Target, an elongation factor EFG domain-containing protein from Vespula: MKLLMRKGESIILEPIMNIEIVTMNEYSSSVLADLSQRRCEIQNVDTRGGNKVITAFVPLSNLLGYSTSLRSITSGNSTFTVEFSHYKAMESIFEEETIKRITGF

Starting nanobody, numbered sequentially along the chain: QVQLVESGGGLVRTGGSLRLSCAASGSISSNYDFKWYRQAPGLQREWIATINPRGRAFYASSVEGRFTGSRENEETVYLYLNNLEPEDTAVYYCEVWNTYTYDYYWGQGTQVTVSS

Predicted complex (target, then binder):
Amino acid sequence: MKLLMRKGESIILEPIMNIEIVTMNEYSSSVLADLSQRRCEIQNVDTRGGNKVITAFVPLSNLLGYSTSLRSITSGNSTFTVEFSHYKAMESIFEEETIKRITGF
Amino acid sequence: QVQLVESGGGLVRTGGSLRLSCAASGSISSNYDFKWYRQAPGLQREWIATINPRGRAFYASSVEGRFTGSRENEETVYLYLNNLEPEDTAVYYCEVWNTYTYDYYWGQGTQVTVSS
């Protein structure tokens, strides 16, 4: 968690994780549906033999209990890896006025 | 604020086709992820498609091969519904997500009815 300190305010930046999921072809739709509910951005779905390889960006806070959930929806026929990608970025329309209010410049 | 309006629904016979649109207005950007959901009476809302900020589309198995999502521009996405079946009868909703702020917005939905 990264904190931006401002004039009397602080903004918490949430880590966005890069997740890679490998599962059998028949489970890919259920995995994609679950990821969609976790407020993620699906990046790619590849096919490698009898498996699908799904990559997505997902907020760290939305990965609570993911291993158990993934195991349940795929009947244990899945693996995943998670690594840091980036912090949640501010909208560009937000930038100048918010920065001036927060920093006092 | 983003405002979303779905349109293009209607009554169609089995095997027919429709094009749904989701038009966004307000402070929208190219970082938006568009998602399509549907809800039939008495059932939970079902995710059916995503069009990510780069224009790639991903589908639920229930509609894959029959539905096609596309992004016309930053403000408008389409969902082409082909070979419709009675089981596709539902209210179809568009959702947009800002991938930087994770703010989200829903439309009011558009009714699709498929008769046998």
């Amino acid at each position: 968690m990264k904190l931006l300190m401002r004039k009397g305010e602080s903004i918490i930046l949430e880590p966005i994780m890069n997740i890679e999921i490998v599962t059998m072809n028949e489970y890919s739709s259920s995995v994609l549906a679950d990821l969609s509910q976790r407020r993620c951005e699906i990046q790619n779905v590849d096919t490698r033999g009898g498996n699908k390889v799904i990559t997505a960006f997902v907020p760290l806070s939305n990965l609570l209990g993911y291993s158990t959930s993934l195991r349940s929806i795929t009947s244990g026929n899945s693996t995943f890896t998670v690594e840091f990608s980036h912090y949640k970025a501010m909208e560009s329309i937000f930038e100048e006025e918010t920065i001036k209010r927060i920093t006092g410049f | 604020q983003v405002q979303l309006v779905e349109s293009g629904g209607g009554l169609v016979r089995t095997g027919g086709s429709l094009r749904l649109s989701c038009a966004a207005s307000g402070s929208i950007s190219s970082n938006y992820d568009f998602k399509w959901y549907r809800q039939a009476p008495g059932l939970q809302r079902e995710w059916i498609a995503t069009i990510n900020p780069r224009g790639r589309a991903f589908y639920a198995s229930s509609v894959e091969g029959r539905f096609t999502g596309s992004r016309e521009n930053e403000e408008t996405v389409y969902l082409y519904l082909n070979n419709l079946e009675p089981e596709d009868t539902a209210v179809y909703y568009c959702e947009v997500w800002n991938t930087y702020t994770y703010d989200y917005y829903w439309g009011q939905g558009t009714q699709v009815t498929v008769s046998s």

The site combines helix, strand and loop. Framework Trp47 of the binder rests on the target's helical Leu32, Ala33 and Ser36. CDR2 follows the target strand from Glu41 to Val45, while CDR3 reaches target Arg39 and a patch including Ile16, Pro59 and Lys88. All structures and binding outcomes here are model predictions, with no assay behind them. Below, residues belong to the binder unless labelled as the target's.

## Variant 1: Y100R, Y102S

Y100R with Y102S is strongly disfavored by the calculation. In the parent, these CDR3 tyrosines cover target Ala89 and target Ile16, Pro59 and Lys88, respectively. Their replacements only graze target Ile93 and Phe94 in a shifted pose, suggesting that the patch needs ring surface.

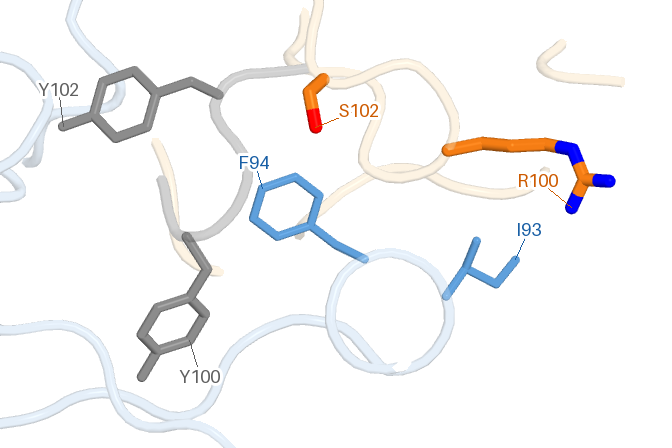
Y100R and Y102S near target Ile93 and Phe94, with old side chains overlaid in gray, new ones orange and target residues blue. Only one of the repeated predictions is pictured each time, with dashes for its possible hydrogen bonds; the text follows the consensus of the predictions, so the two can differ.

## Variant 2: Y32F, W97D

Y32F with W97D badly underperforms in silico. Tyr32 in CDR1 has no steady contact, whereas Trp97 in CDR3 lies against target Arg39. Aspartate offers a complementary charge but little packing surface, and no reliable pose emerges.

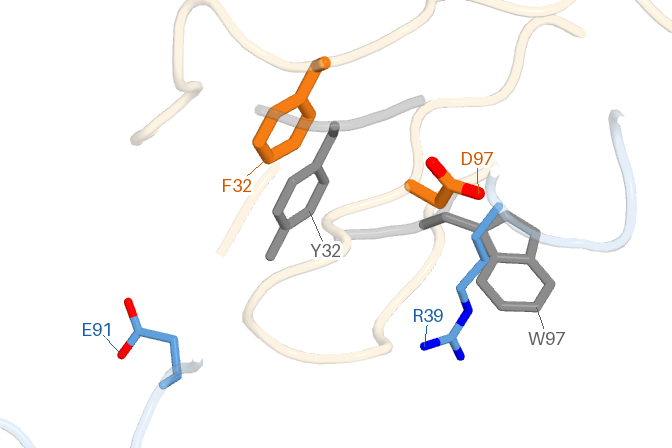
Y32F and W97D with target Arg39 and Glu91.

## Variant 3: R54V, F58V

R54V plus F58V is predicted to destabilize the complex severely. CDR2 gives up both the Arg54 salt bridge to target Glu41 and the Phe58 ring spanning target Ile42, Asn44 and Val45. Either loss could explain why the model cannot place the binder confidently.

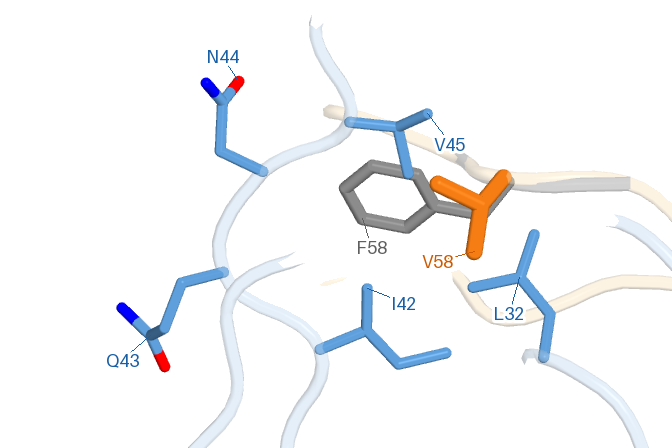
F58V overlaid on the parent's pose by target Ile42, Asn44 and Val45.

## Variant 4: N98H, Y102F

The calculation strongly disfavors N98H with Y102F. In CDR3, Asn98 has no steady partner, and phenylalanine preserves the ring that meets target Ile16, Pro59 and Lys88. The parent's contacts do not explain why the pose becomes uncertain.

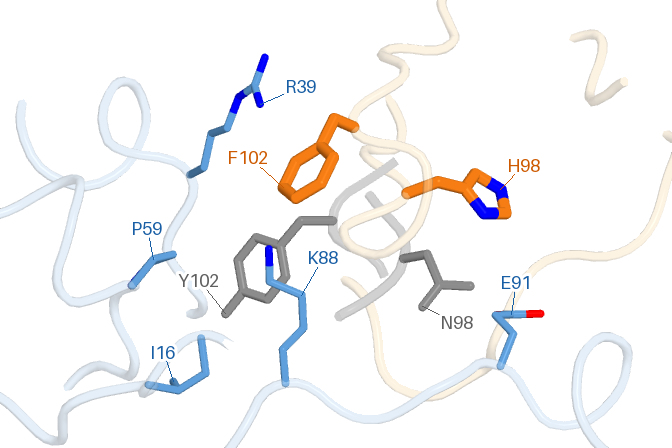
N98H and Y102F overlaid on the parent's pose near target Ile16, Pro59 and Lys88.

## Variant 5: T99Y, T101Y

T99Y with T101Y underperforms by a wide margin in silico. Thr99 only brushes target Glu41, while Tyr99 reaches target Met90 and Phe94. However, the binder shifts, position 101 leaves target Glu91 and Tyr102 leaves target Lys88. Two extra rings may be too bulky for CDR3's original fit.

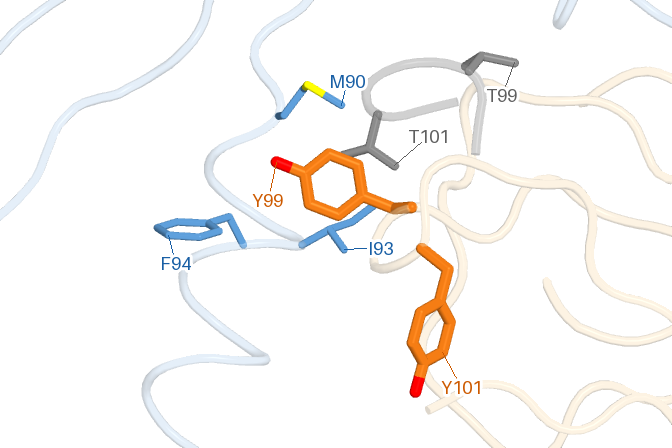
T99Y and T101Y near target Met90 and Phe94, with the parent overlaid.

## Variant 6: D33E, F58T

Combining D33E and F58T is heavily disfavored by the calculation. Asp33 in CDR1 only skims target Cys40 and Glu41. Small, polar threonine probably cannot cover the target strand as Phe58 does, and no dependable pose is found.

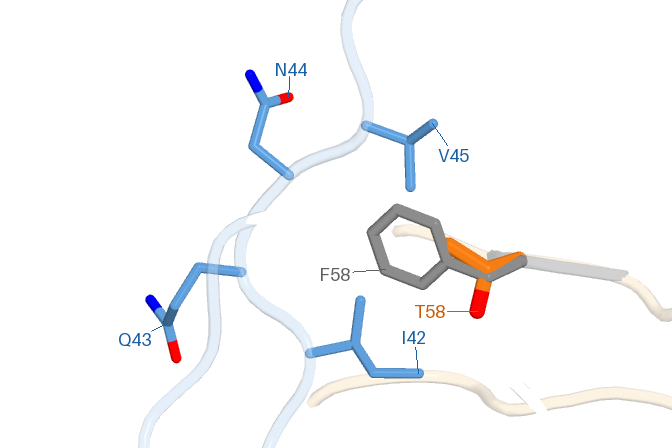
F58T overlaid on the parent's pose beside target Ile42 through Val45.

## Variant 7: Y100N, Y102F

Y100N with Y102F is predicted to destabilize the complex. Position 100 trades packing on target Ala89 for packing and a hydrogen bond with target Lys88. As the pose shifts, Phe102 moves from the tyrosine's patch to target Met90, and Thr101 loses target Glu91. The new contacts apparently fail to compensate.

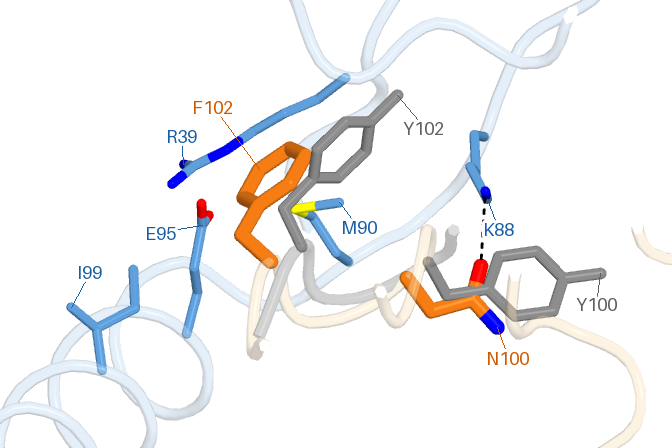
Y100N and Y102F near target Lys88 and Met90, with the parent overlaid.

## Variant 8: W97M, T101V

W97M with T101V underperforms the parent in silico. Methionine maintains packing against target Arg39, but valine only grazes the target Glu91 that threonine packs against. Tyr102 exchanges target Pro59 and Lys88 for target Met90, Phe94 and a hydrogen bond to target Glu14, possibly a poorer seat.

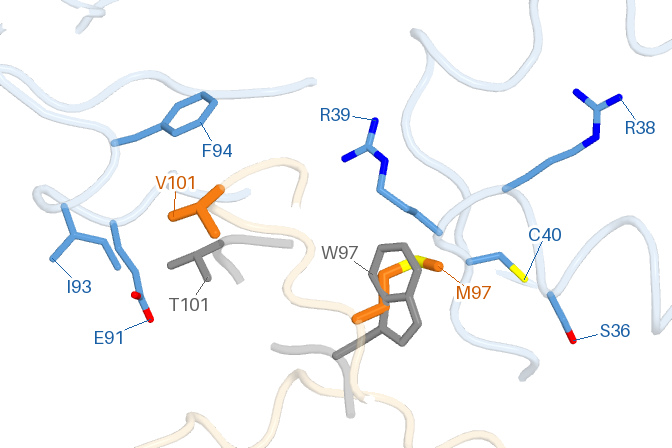
W97M and T101V with target Arg39, Glu91 and Phe94.

## Variant 9: P53L, W97Y

P53L with W97Y is predicted to destabilize the complex greatly. The model finds no convincing pose. Tyrosine could plausibly cover target Arg39 as tryptophan does, so suspicion falls on losing Pro53, which rests on target Glu41 and may shape CDR2.

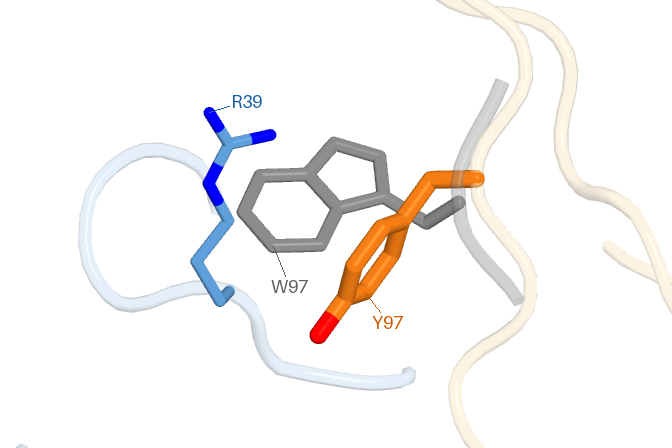
W97Y beside target Arg39.

## Variant 10: P53S, R54Y

The calculation strongly disfavors P53S with R54Y. Both original residues engage target Glu41, through packing and a salt bridge respectively. Removing CDR2's rigid proline and a positive charge together may be why the placement becomes unreliable.

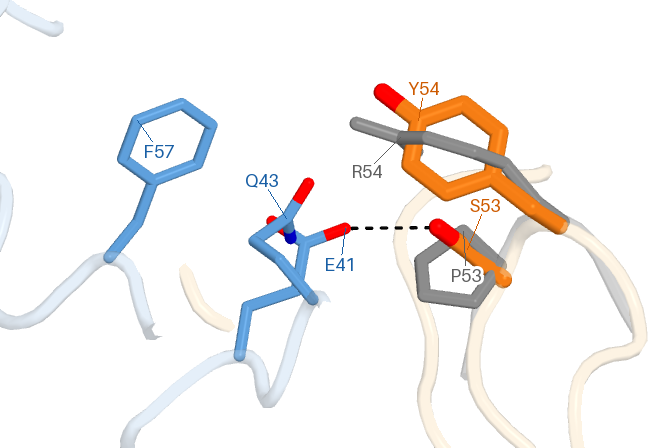
P53S and R54Y near target Glu41, Gln43 and Phe57.

## Variant 11: A57P, W97F

A57P with W97F outperforms the parent in silico. Position 57 in CDR2 has no steady contact before or after, though proline may stiffen the loop. The smaller ring at 97 keeps target Arg39 and adds target Glu41. Binder Glu95 also packs against target Arg39, and Tyr100 gains a backbone-to-backbone hydrogen bond with target Ala89. CDR3 may be settling more closely, although neither substitution is isolated. This becomes the parent.

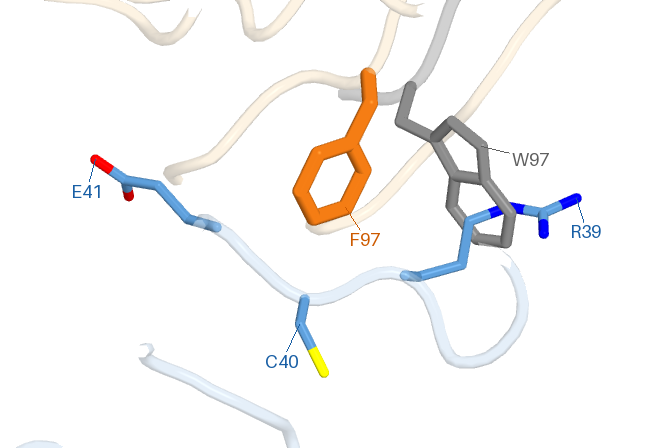
W97F with target Arg39, Cys40 and Glu41.

## Variant 12: F58I, Y104L

F58I with Y104L falls far behind the new parent in silico. Aliphatic side chains replace the rings on the target strand and, in CDR3, on target Arg39, leaving no trustworthy pose. Together with the valine and threonine results, this suggests that position 58 needs a broad, flat face.

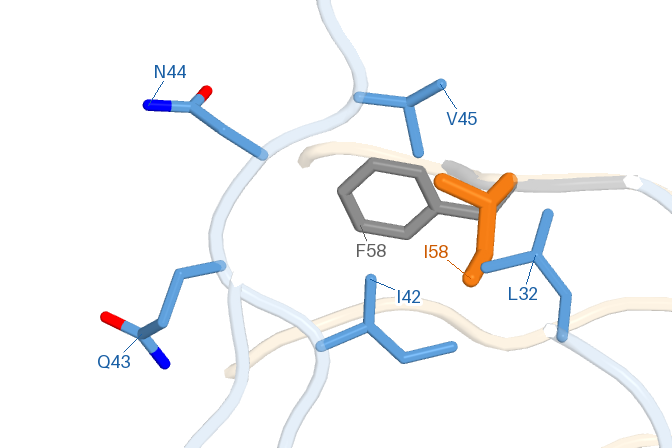
F58I overlaid on the parent's pose by target Ile42, Asn44 and Val45.

## Variant 13: F97L, Y104S

F97L with Y104S is favored by the calculation. Leucine retains target Arg39 and swaps target Glu41 for target Cys40, while Thr50 in CDR2 gains packing on target Ile42. Ser104 only brushes target Arg39, and binder Glu95 loses its packing and salt bridge there. Less bulk around that arginine may allow a better fit overall. Both substitutions carry forward into the new parent.

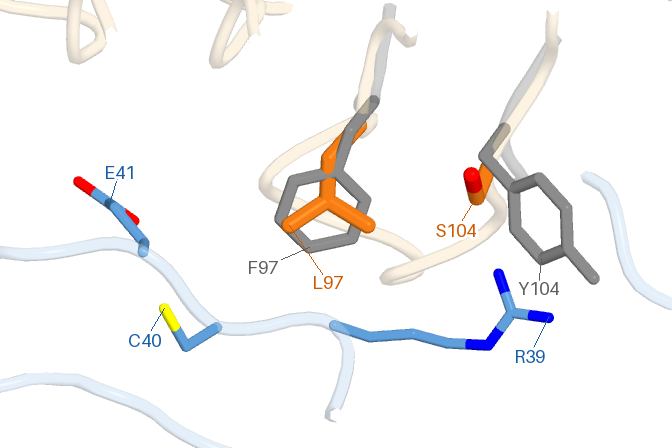
F97L and Y104S with target Arg39, Cys40 and Glu41.

## Variant 14: L97M, Y102H

L97M with Y102H is predicted to destabilize the complex substantially. Methionine holds target Arg39 but loses target Cys40. The smaller, more polar histidine keeps target Pro59 but exchanges target Ile16 for target Arg39. The pose shifts, breaking hydrogen bonds from Lys35 and Tyr100 to the target backbone and separating Thr50 from target Ile42, which likely adds to the cost.

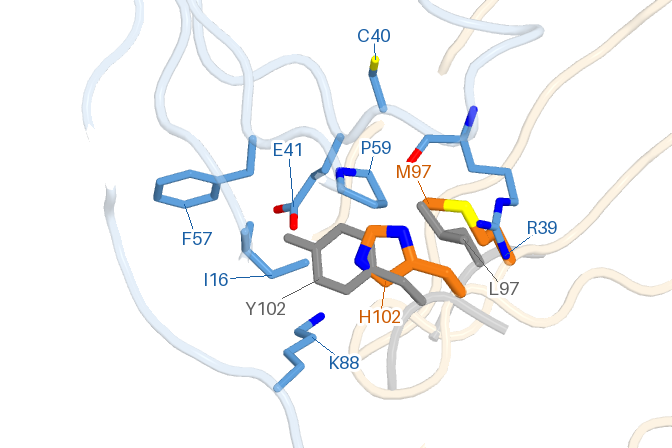
L97M and Y102H with target Ile16, Arg39, Cys40 and Pro59.

## Variant 15: S27L, T50P

S27L plus T50P is strongly disfavored by the calculation. Ser27 in CDR1 has no steady contact, but Thr50 lies against target Ile42. Proline lacks a backbone NH and may distort the start of CDR2, which could explain the absence of a credible pose.

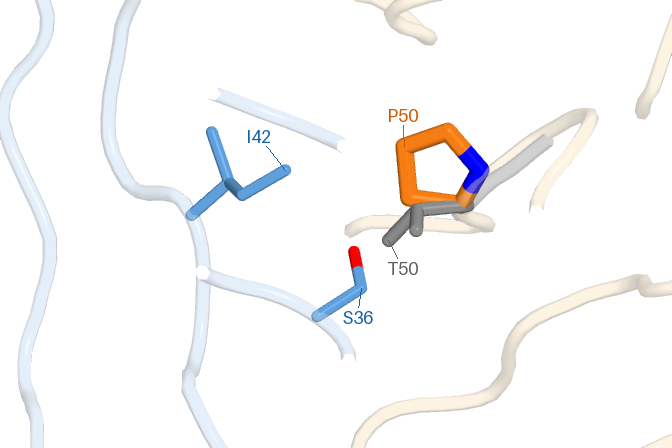
T50P overlaid on the parent's pose near target Ser36 and Ile42.

## Variant 16: N98L, T101K

N98L with T101K greatly underperforms in silico. Leucine packs against target Glu91, which asparagine only brushes. Despite its complementary charge, Lys101 leaves that glutamate and target Ala89 for target Phe94. The binder shifts, losing contacts with target Cys40, Glu41 and Ile42, so the long side chain may fit poorly.

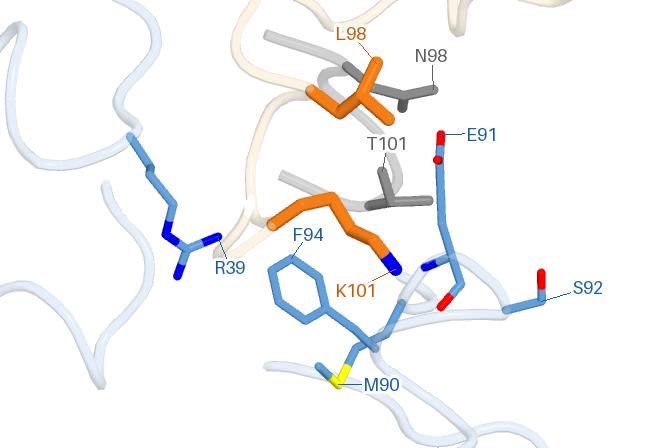
N98L and T101K near target Glu91 and Phe94, with the parent overlaid.

## What the predictions favor

The best design is variant 13, carrying A57P, W97L and Y104S, and it far outperforms the starting nanobody in silico: QVQLVESGGGLVRTGGSLRLSCAASGSISSNYDFKWYRQAPGLQREWIATINPRGRPFYASSVEGRFTGSRENEETVYLYLNNLEPEDTAVYYCEVLNTYTYDSYWGQGTQVTVSS

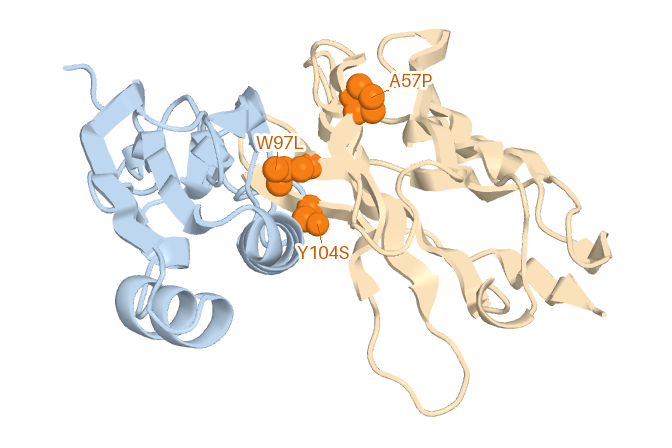
The final complex, with the target pale blue, the binder pale orange and changed side chains as orange spheres.

Because substitutions come in pairs, individual preferences are inferences. Against the target helix, the predictions favor designs retaining Trp47, with Tyr37 and Lys35 hydrogen bonding to the backbone of target Ser36 and Cys40, respectively. Along the target strand, they favor aromatic Phe58, compact Thr50 and rigid Pro53, supported by hydrogen bonds from Asn52, Arg54 and Arg56. Arg54 now meets the backbone of target Gln43, so its original salt bridge appears dispensable.

In CDR3, the calculation prefers a moderately sized hydrophobe such as Leu97 against target Arg39 and Cys40, paired with small Ser104. It also favors short threonines at 99 and 101, the Tyr100 backbone bonded to target Ala89, and Tyr102 over target Ile16 and Pro59.

The predictions argue against removing the ring at 58, replacing Pro53 or Tyr102, adding bulk at 101, or introducing charge at the expense of packing. Every variant that shifts the pose is disfavored, even when it gains new contacts.